Side chains at the interface of a minibinder and a Uma2 family endonuclease

The surface covered by this binder combined an exposed strand, a neighbouring helix and several loops. It belonged to a Uma2 family endonuclease from Micromonosporaceae, a protein with the restriction endonuclease fold.

The target sequence: MLDRYDAGMSSEAVGRYMPPVVTLDDLTAMMAADEHHRYEISPEGVLSIMPPPGYAHAIIATRLMVWLAQGGTPADRIAQAVGLRIPGRNGGVGGRIPDLVVWSKPQSDGVWLPVEDVLLVVEIISPGSEGVDTVTKRSEYAAAGIPQYWMIEQDQAQTVTMHHLDGGQYVVRATMPLAWVLNTRAAEHDLG

The starting minibinder, 63 residues long: MLKVTIYSRYDPADDDDDDEEEEKEKTITVYLPNIEAFPEYIHEELNRPSFYYTILVEEVPDQ

Modelled complex:
């Protein structure tokens, strides 16, 4: 076993993951009692609570679902606001609720689903949440091995940034307005 | 005892106030006796719409 603890700044060699006080089961219980908020937790145990999405956010998600279905994606492979179990590099497990998830095959029912069959995660960025939150989730999804991550801004163009996993890191393959994406076919983006 | 650190930020899309006097971001620390108190505290805190919360919960010795 390689020990990388030295005078350098490798915090991973010094510490190991400590289980969080708040668990995914705790989040499940809290969300069962609070139907209006989404609760997420990073693999490191940092809890996030988000307000309900607005109308514009919901319509972007709806347009994407319709586009996927019209492009031949079976309806049982597309879901909004379903929780994913996000394995972390240090052995912790987080829970994220992307705005849209596309799978390669049907899933068993559950609150926090595994990531191995996920083809695409979509995050629609709420105003004021750009920056740190998007960088963190992008890194988490890449570490979890999710093949594609699309970030959609609520600017005038509804700018879509399409990330593809390559060698364990995301590479931006395209950036275009949502309207342009909707004029393509899902098969052109490796979603089939 | 739980030490709960709450970073909150306000979504400026709320357009029925002037925003000049509202804090956009702040961090507070509260102490709760146990995990059973946590859901009720969060429910009371979440009665402020348009806020996003990032929360760290740590177990600390009782006083």
């Amino acid at each position: 076993m390689l020990d990388r603890y030295d005078a350098g700044m490798s915090s991973e060699a010094v510490g190991r993951y400590m289980p969080p006080v708040v668990t995914l089961d705790d989040l499940t219980a809290m969300m069962a009692a609070d139907e209006h908020h989404r609760y997420e937790i990073s693999p490191e145990g940092v809890l996030s609570i988000m307000p309900p999405p607005g109308y514009a956010h919901a319509i972007i998600a709806t347009r994407l679902m319709v586009w996927l279905a019209q492009g031949g994606t079976p309806a049982d492979r597309i879901a909004q606001a379903v929780g994913l179990r996000i394995p972390g590099r240090n052995g912790g497990v987080g829970g994220r609720i992307p705005d849209l998830v596309v799978w390669s095959k049907p899933q068993s029912d559950g609150v926090w689903l595994p990531v191995e069959d996920v083809l695409l995660v979509v995050e629609i960025i709420s105003p004021g949440s750009e920056g740190v939150d998007t960088v963190t989730k992008r890194s988490e999804y890449a570490a979890a091995g999710i093949p594609q991550y699309w970030m959609i801004e609520q600017d005038q163009a509804q700018t879509v940034t399409m990330h593809h996993l390559d060698g364990g890191q995301y590479v931006v393959r395209a950036t275009m307005p949502l309207a342009w994406v909707l004029n393509t076919r899902a098969a052109e983006h490796d979603l089939g | 005892m739980l030490k709960v650190t709450i970073y909150s930020r306000y979504d400026p899309a709320d357009d029925d106030d002037d925003d000049e006097e509202e804090e956009k971001e702040k961090t507070i620390t509260v102490y709760l006796p146990n995990i059973e108190a946590f859901p009720e505290y969060i429910h009371e805190e979440l009665n402020r719409p348009s806020f996003y919360y990032t929360i760290l919960v740590e177990e600390v010795p009782d006083q």

All structures and effects described here came from computation, and none from experiment.

At the start, the binder's third strand paired with the target's strand through backbone hydrogen bonds, Tyr53 to target Ile49 and Ile55 to target Leu47. Each trial altered the best binder so far, called the template.

Trial 1 changed Leu2, a first-strand residue that grazed target Val21, to Lys. Within the binder, this change decreased predicted affinity for the target. The variant could not be placed reliably, so no contacts were available to explain the loss.

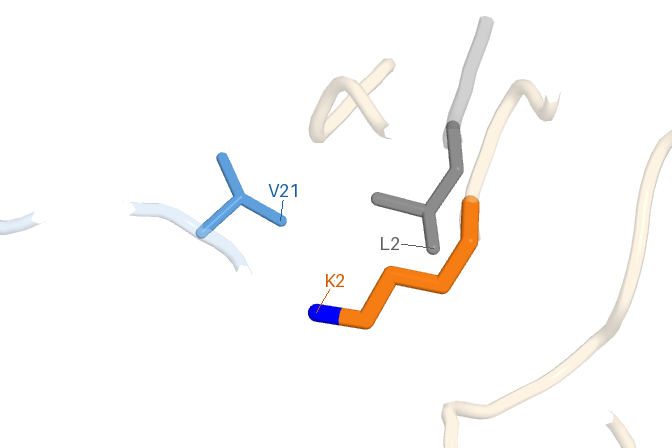
Leu2 to Lys near target Val21, with the old side chain in gray, the new one in orange and the target's residues in blue. Only one of the repeated predictions is pictured each time, with dashes for its possible hydrogen bonds; the text counts only contacts that most of the models share.

Trial 2 changed Phe51, on the third strand and just within reach of target Ile49 and Pro51, to Met. This change had a neutral influence on predicted binding and was not kept. Met made the same faint contacts, suggesting that the ring had contributed little.

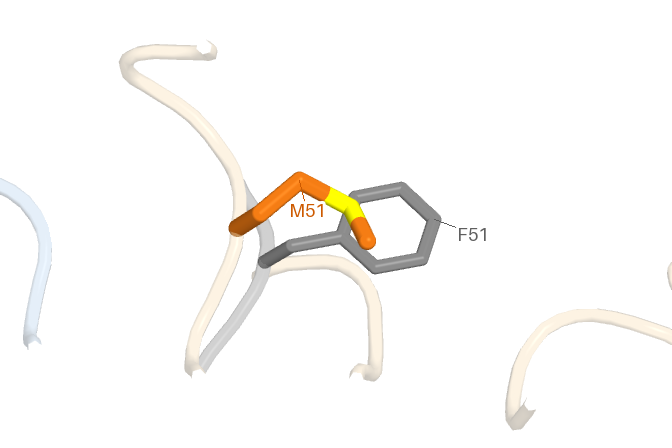
Phe51 to Met, with no target residue close enough to be drawn.

Trial 3 concerned Arg9 to Leu in the first strand, where Arg hydrogen bonded to the backbone of target Gly128 and rested against Ser129. Relative to the template, predicted affinity was lowered. Leu only brushed Gly128, and binder Tyr52 lost target Pro51, although binder Pro39 gained target Ala33. This target loop probably suited a long hydrogen bond donor.

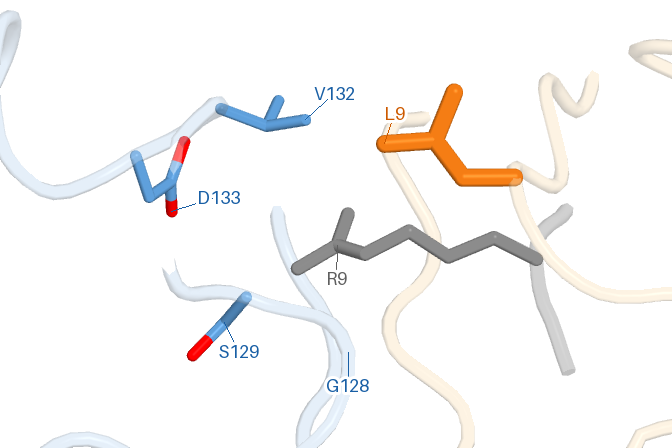
Arg9 to Leu beside target Gly128, Ser129 and Asp133.

Trial 4 combined Leu2 to Lys, near target Val21, with Tyr52 to Phe. The third-strand Tyr lay against target Met50, Pro51 and Ser126, hydrogen bonding to the last. Swapped into the template, the pair severely impaired predicted binding, and no dependable complex emerged. Since Lys2 alone had cost less, removing the Tyr hydroxyl may have added to the damage.

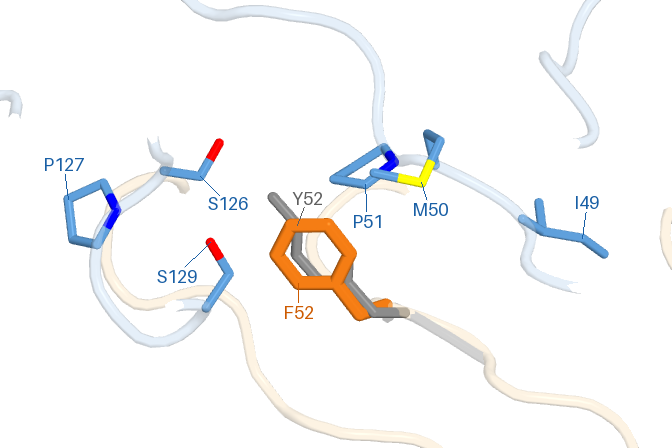
Tyr52 to Phe among target Met50, Pro51 and Ser126.

Trial 5 changed Phe38, which sat in the first helix against target Val22, Met30 and Leu47, to Met. Predicted binding was far down against the template. The variant's position was uncertain, but a flexible chain plausibly filled this hydrophobic patch less well than a broad, rigid ring.

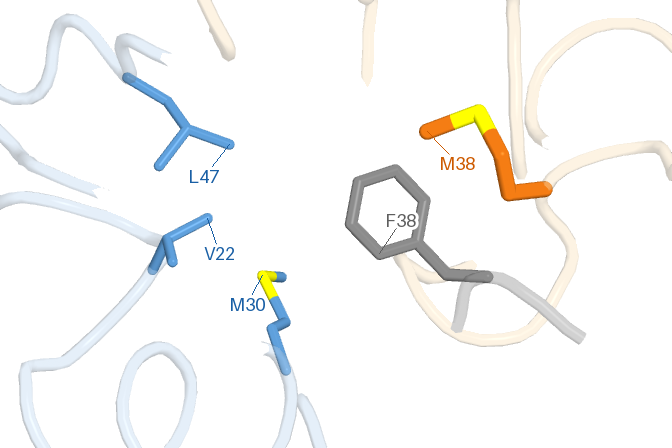
Phe38 to Met facing target Val22, Met30 and Leu47.

Trial 6 changed Leu46, a loop residue in marginal contact with target His37 and Ile49, to Thr. It seemed that this left predicted affinity about where it was, and Leu stayed. Thr met Ile49 and formed a backbone hydrogen bond with His37, so added contacts did not guarantee a gain.

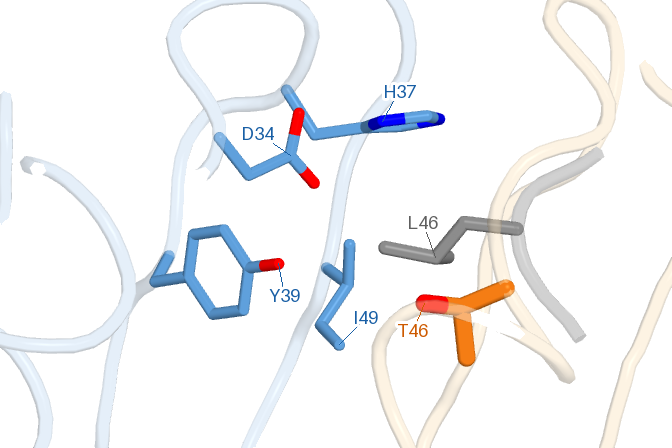
Leu46 to Thr near target His37, Tyr39 and Ile49.

Trial 7 changed Glu59, which skimmed target Val21 from the third strand, to Lys. The change decreased the binder's computed affinity for the target. No trustworthy bound arrangement was found, and the slight original contact did not explain the cost of reversing the charge.

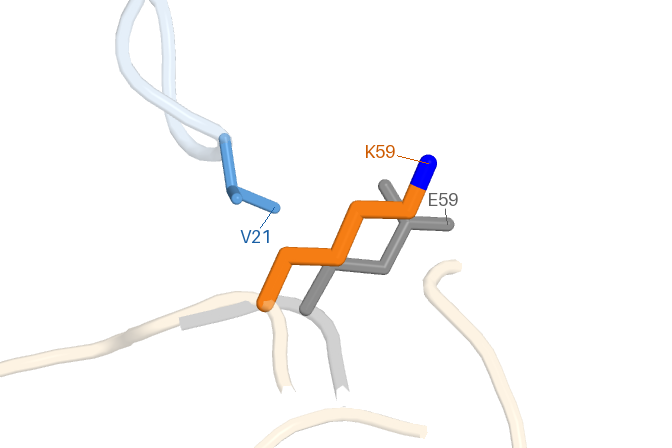
Glu59 to Lys near target Val21, with the variant laid onto the earlier design's pose.

Trial 8 joined Phe38 to Ile with Val57 to Phe. Phe38 touched target Val22, Met30 and Leu47, while Val57, on the third strand, touched target Val21 and Val22. Together the changes disfavored binding in the model. Phe57 kept both partners, but Ile38 lost Val22. Binder Ile35 picked up that residue and binder Pro39 reached target Ala33 and Tyr39, apparently without compensating. Neither change could be blamed separately here.

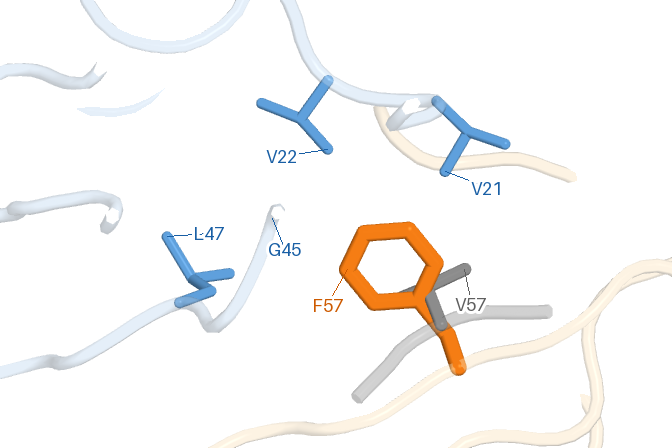
Val57 to Phe beside target Val21, Val22 and Leu47.

Trial 9 took up Asp14 to Phe, at a loop position with no lasting target contact. Relative to the template, predicted affinity was raised, and Phe14 was carried forward. The ring settled against target Pro51 and Pro52, and binder Asp11 also reached Pro51. Aromatic faces stack well on proline rings, which probably gave the loop a foothold that the small, charged Asp had not offered.

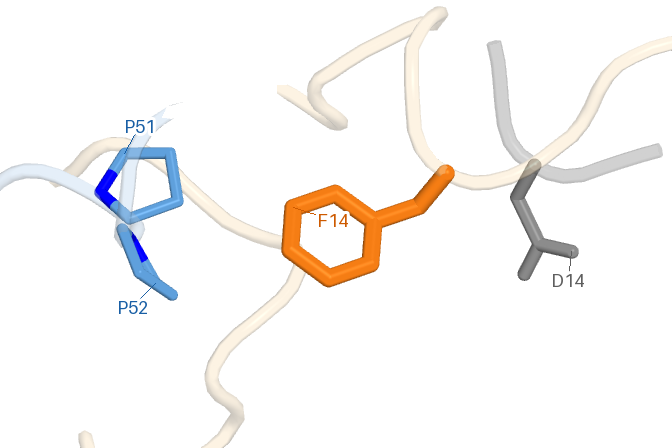
Asp14 to Phe beside target Pro51 and Pro52.

Trial 10 changed Pro39, a first-helix residue now only lightly touching target Met30, to Lys. Swapped into the template, the change boosted predicted binding and was retained. Lys lay along target Met30 and Asp26 and formed a salt bridge with the latter. Its hydrocarbon stem and charged tip likely suited this pairing of a greasy residue with an acid. Elsewhere, binder Phe38 regained target Val22, and binder Arg9 traded a salt bridge with target Asp133 for a hydrogen bond to the Gly128 backbone.

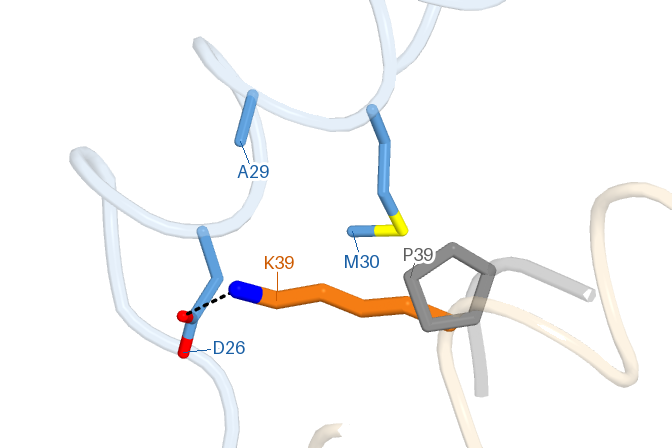
Pro39 to Lys near target Asp26, Ala29 and Met30.

Trial 11 paired Ile42 to Val with Pro49 to Thr. In the binder's helix, Ile42 contacted target Tyr39 and Ile49, while Pro49, in a loop, grazed target His37 and Pro51. Predicted binding was up, and both changes entered the template. Val42 touched target Met30 and Tyr39, and Thr49 rested on target Pro52. A better fit at either site could have accounted for the gain, since neither change was tried alone.

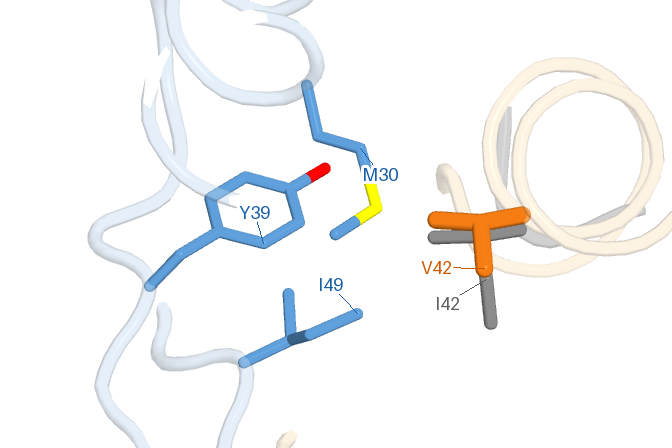
Ile42 to Val among target Met30, Tyr39 and Ile49.

Trial 12 changed Leu56, a third-strand residue without a steady partner on the target, to Phe. This appeared to leave computed affinity much as it was, and the template stood. The ring reached target Val46, a contact that evidently added little.

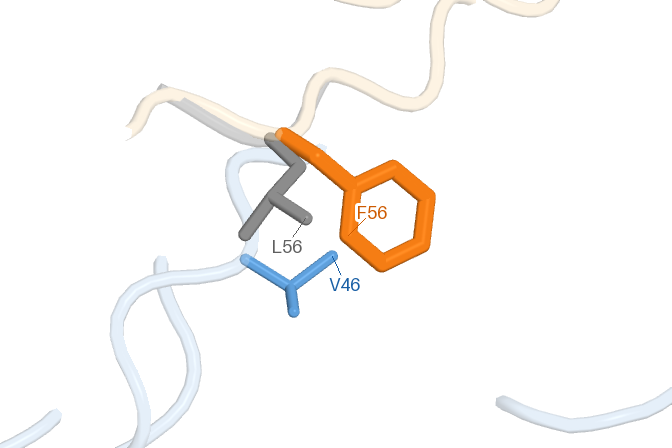
Leu56 to Phe beside target Val46.

Trial 13 changed Val42, seated against target Met30 and Tyr39, to His. Within the binder, the change decreased expected affinity. His kept both contacts and added a hydrogen bond to Tyr39, but binder Ile35 lost target Asp26. A polar ring may have fitted this spot less comfortably than a compact aliphatic group, despite the extra bond.

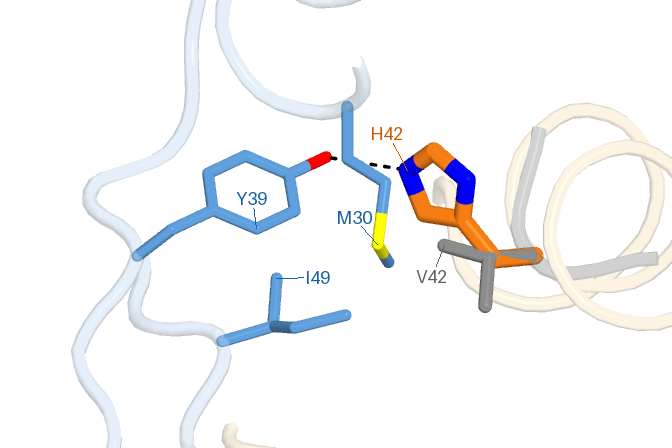
Val42 to His among target Met30, Tyr39 and Ile49.

Trial 14 made the single change Phe38 to Ile, removing the ring that covered target Val22, Met30 and Leu47. This disfavored predicted binding. Ile kept only a faint contact with Met30, and binder Val42 lost that residue, though binder Ile35 gained target Val21. Taken with the Met variant, this suggested that hydrophobicity alone was insufficient and that the patch needed the ring's size and shape.

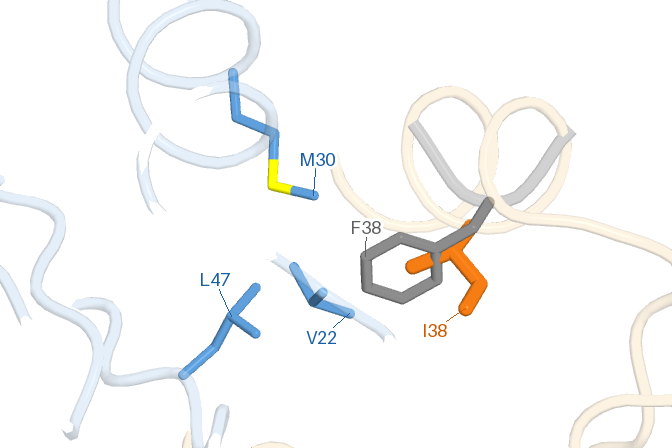
Phe38 to Ile facing target Val22, Met30 and Leu47.

Trial 15 brought together Leu2 to Trp and Glu59 to Ile, both at the fringe of target Val21. Relative to the template, predicted affinity was greatly lowered. Trp2 met target Val22 and Ile59 met Val21, but the binder shifted, parting its Phe14 from target Pro51 and its Val57 from target Val22. The new hydrophobic contacts probably competed with the established arrangement, although each change's share was unknown.

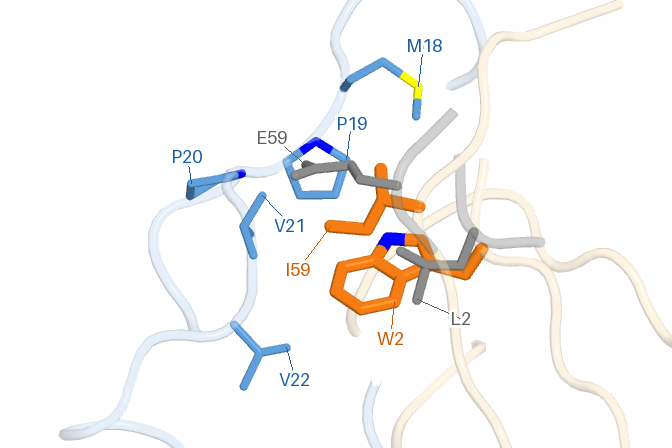
Leu2 to Trp and Glu59 to Ile near target Val21 and Val22, with the old binder laid onto the new pose.

Trial 16 changed Tyr53, which leaned on target Ile49 and paired with its backbone, to Trp. Placed in the template, the change impaired modelled binding. Trp preserved both interactions, but binder Thr49 lost target Pro52. The larger ring may have disturbed the adjoining binder loop.

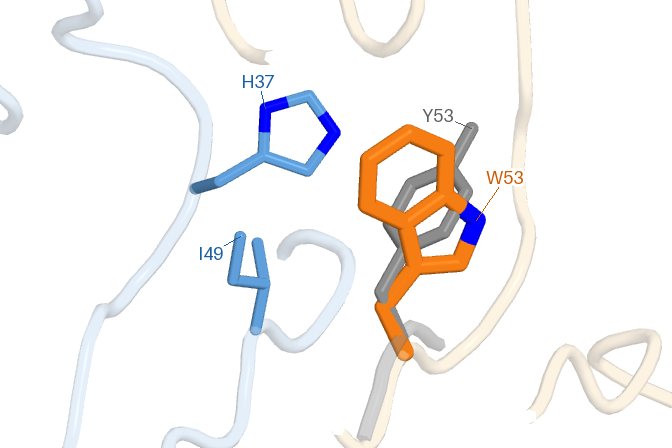
Tyr53 to Trp beside target His37 and Ile49.

Trial 17 changed Thr54, a third-strand residue in slight contact with target Val46 and Leu47, to Leu. Predicted binding was sharply down against the template. Leu pressed against target Val46 and Ser48, and the binder's loop rearranged its contacts: Asn47 reached target Asp34, while Thr49 left target Pro52 and replaced Arg48 in a backbone hydrogen bond with target His37. Beta-branched residues such as Thr favor strands, so Leu perhaps unsettled the strand and the loop before it.

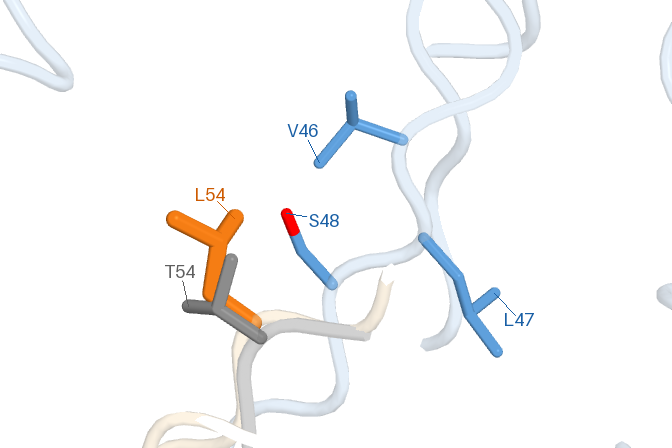
Thr54 to Leu across from target Val46, Leu47 and Ser48.

Trial 18 combined Arg9 to His with Thr49 to Ser. Arg9 now held the target's Gly128 backbone and formed a salt bridge with target Glu130, while Thr49 touched target Pro52. It seemed that the pair left predicted affinity lower. His9 scarcely reached Gly128, Ser49 exchanged Pro52 for a backbone hydrogen bond with target His37, and binder Asn47 gained target Asp34. Losing Arg's reach and charge, Thr's methyl group, or both could have been responsible.

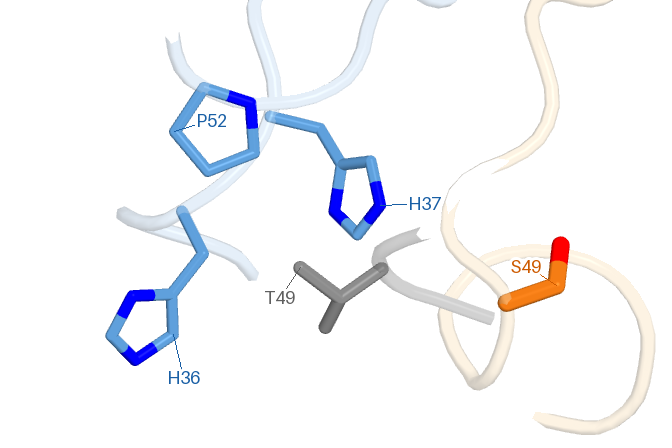
Thr49 to Ser near target His36, His37 and Pro52.

The best design overall was the template from trial 11, carrying Asp14 to Phe, Pro39 to Lys, Ile42 to Val and Pro49 to Thr. It was predicted to bind far better than the start, and its interface was modelled with confidence.

Its sequence: MLKVTIYSRYDPAFDDDDDEEEEKEKTITVYLPNIEAFKEYVHEELNRTSFYYTILVEEVPDQ

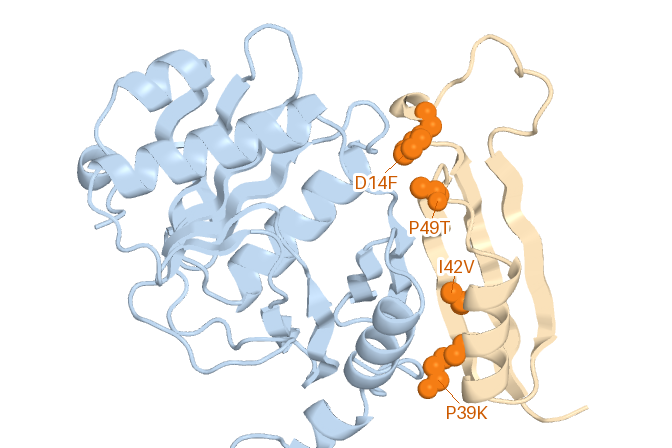
The whole final complex, with the target in pale blue, the binder in pale orange and the side chains that differ from the start as orange spheres.

The predictions favored a binder whose Tyr53 and Ile55 paired with the target's strand, flanked by Tyr52 on target Met50 and Pro51 and by Val57 on target Val21 and Val22. In the binder's helix, they favored an aromatic Phe38 over target Val22, Met30 and Leu47, a positive Lys39 beside target Asp26, and a compact nonpolar residue at position 42. The target's Pro51 and Pro52 suited an aromatic ring at binder position 14, and its loop around Gly128 and Glu130 suited the long, charged Arg9. Binder Thr49 also reached Pro52, though its gain was seen only together with Val42.

The predictions argued against replacing the binder's Phe38 with Met or Ile, enlarging Tyr53 to Trp or Thr54 to Leu, and putting His at position 42. Binder positions 2 and 59 were best left alone despite their faint contacts. An extra contact was no advantage in itself, particularly when an established one was lost elsewhere.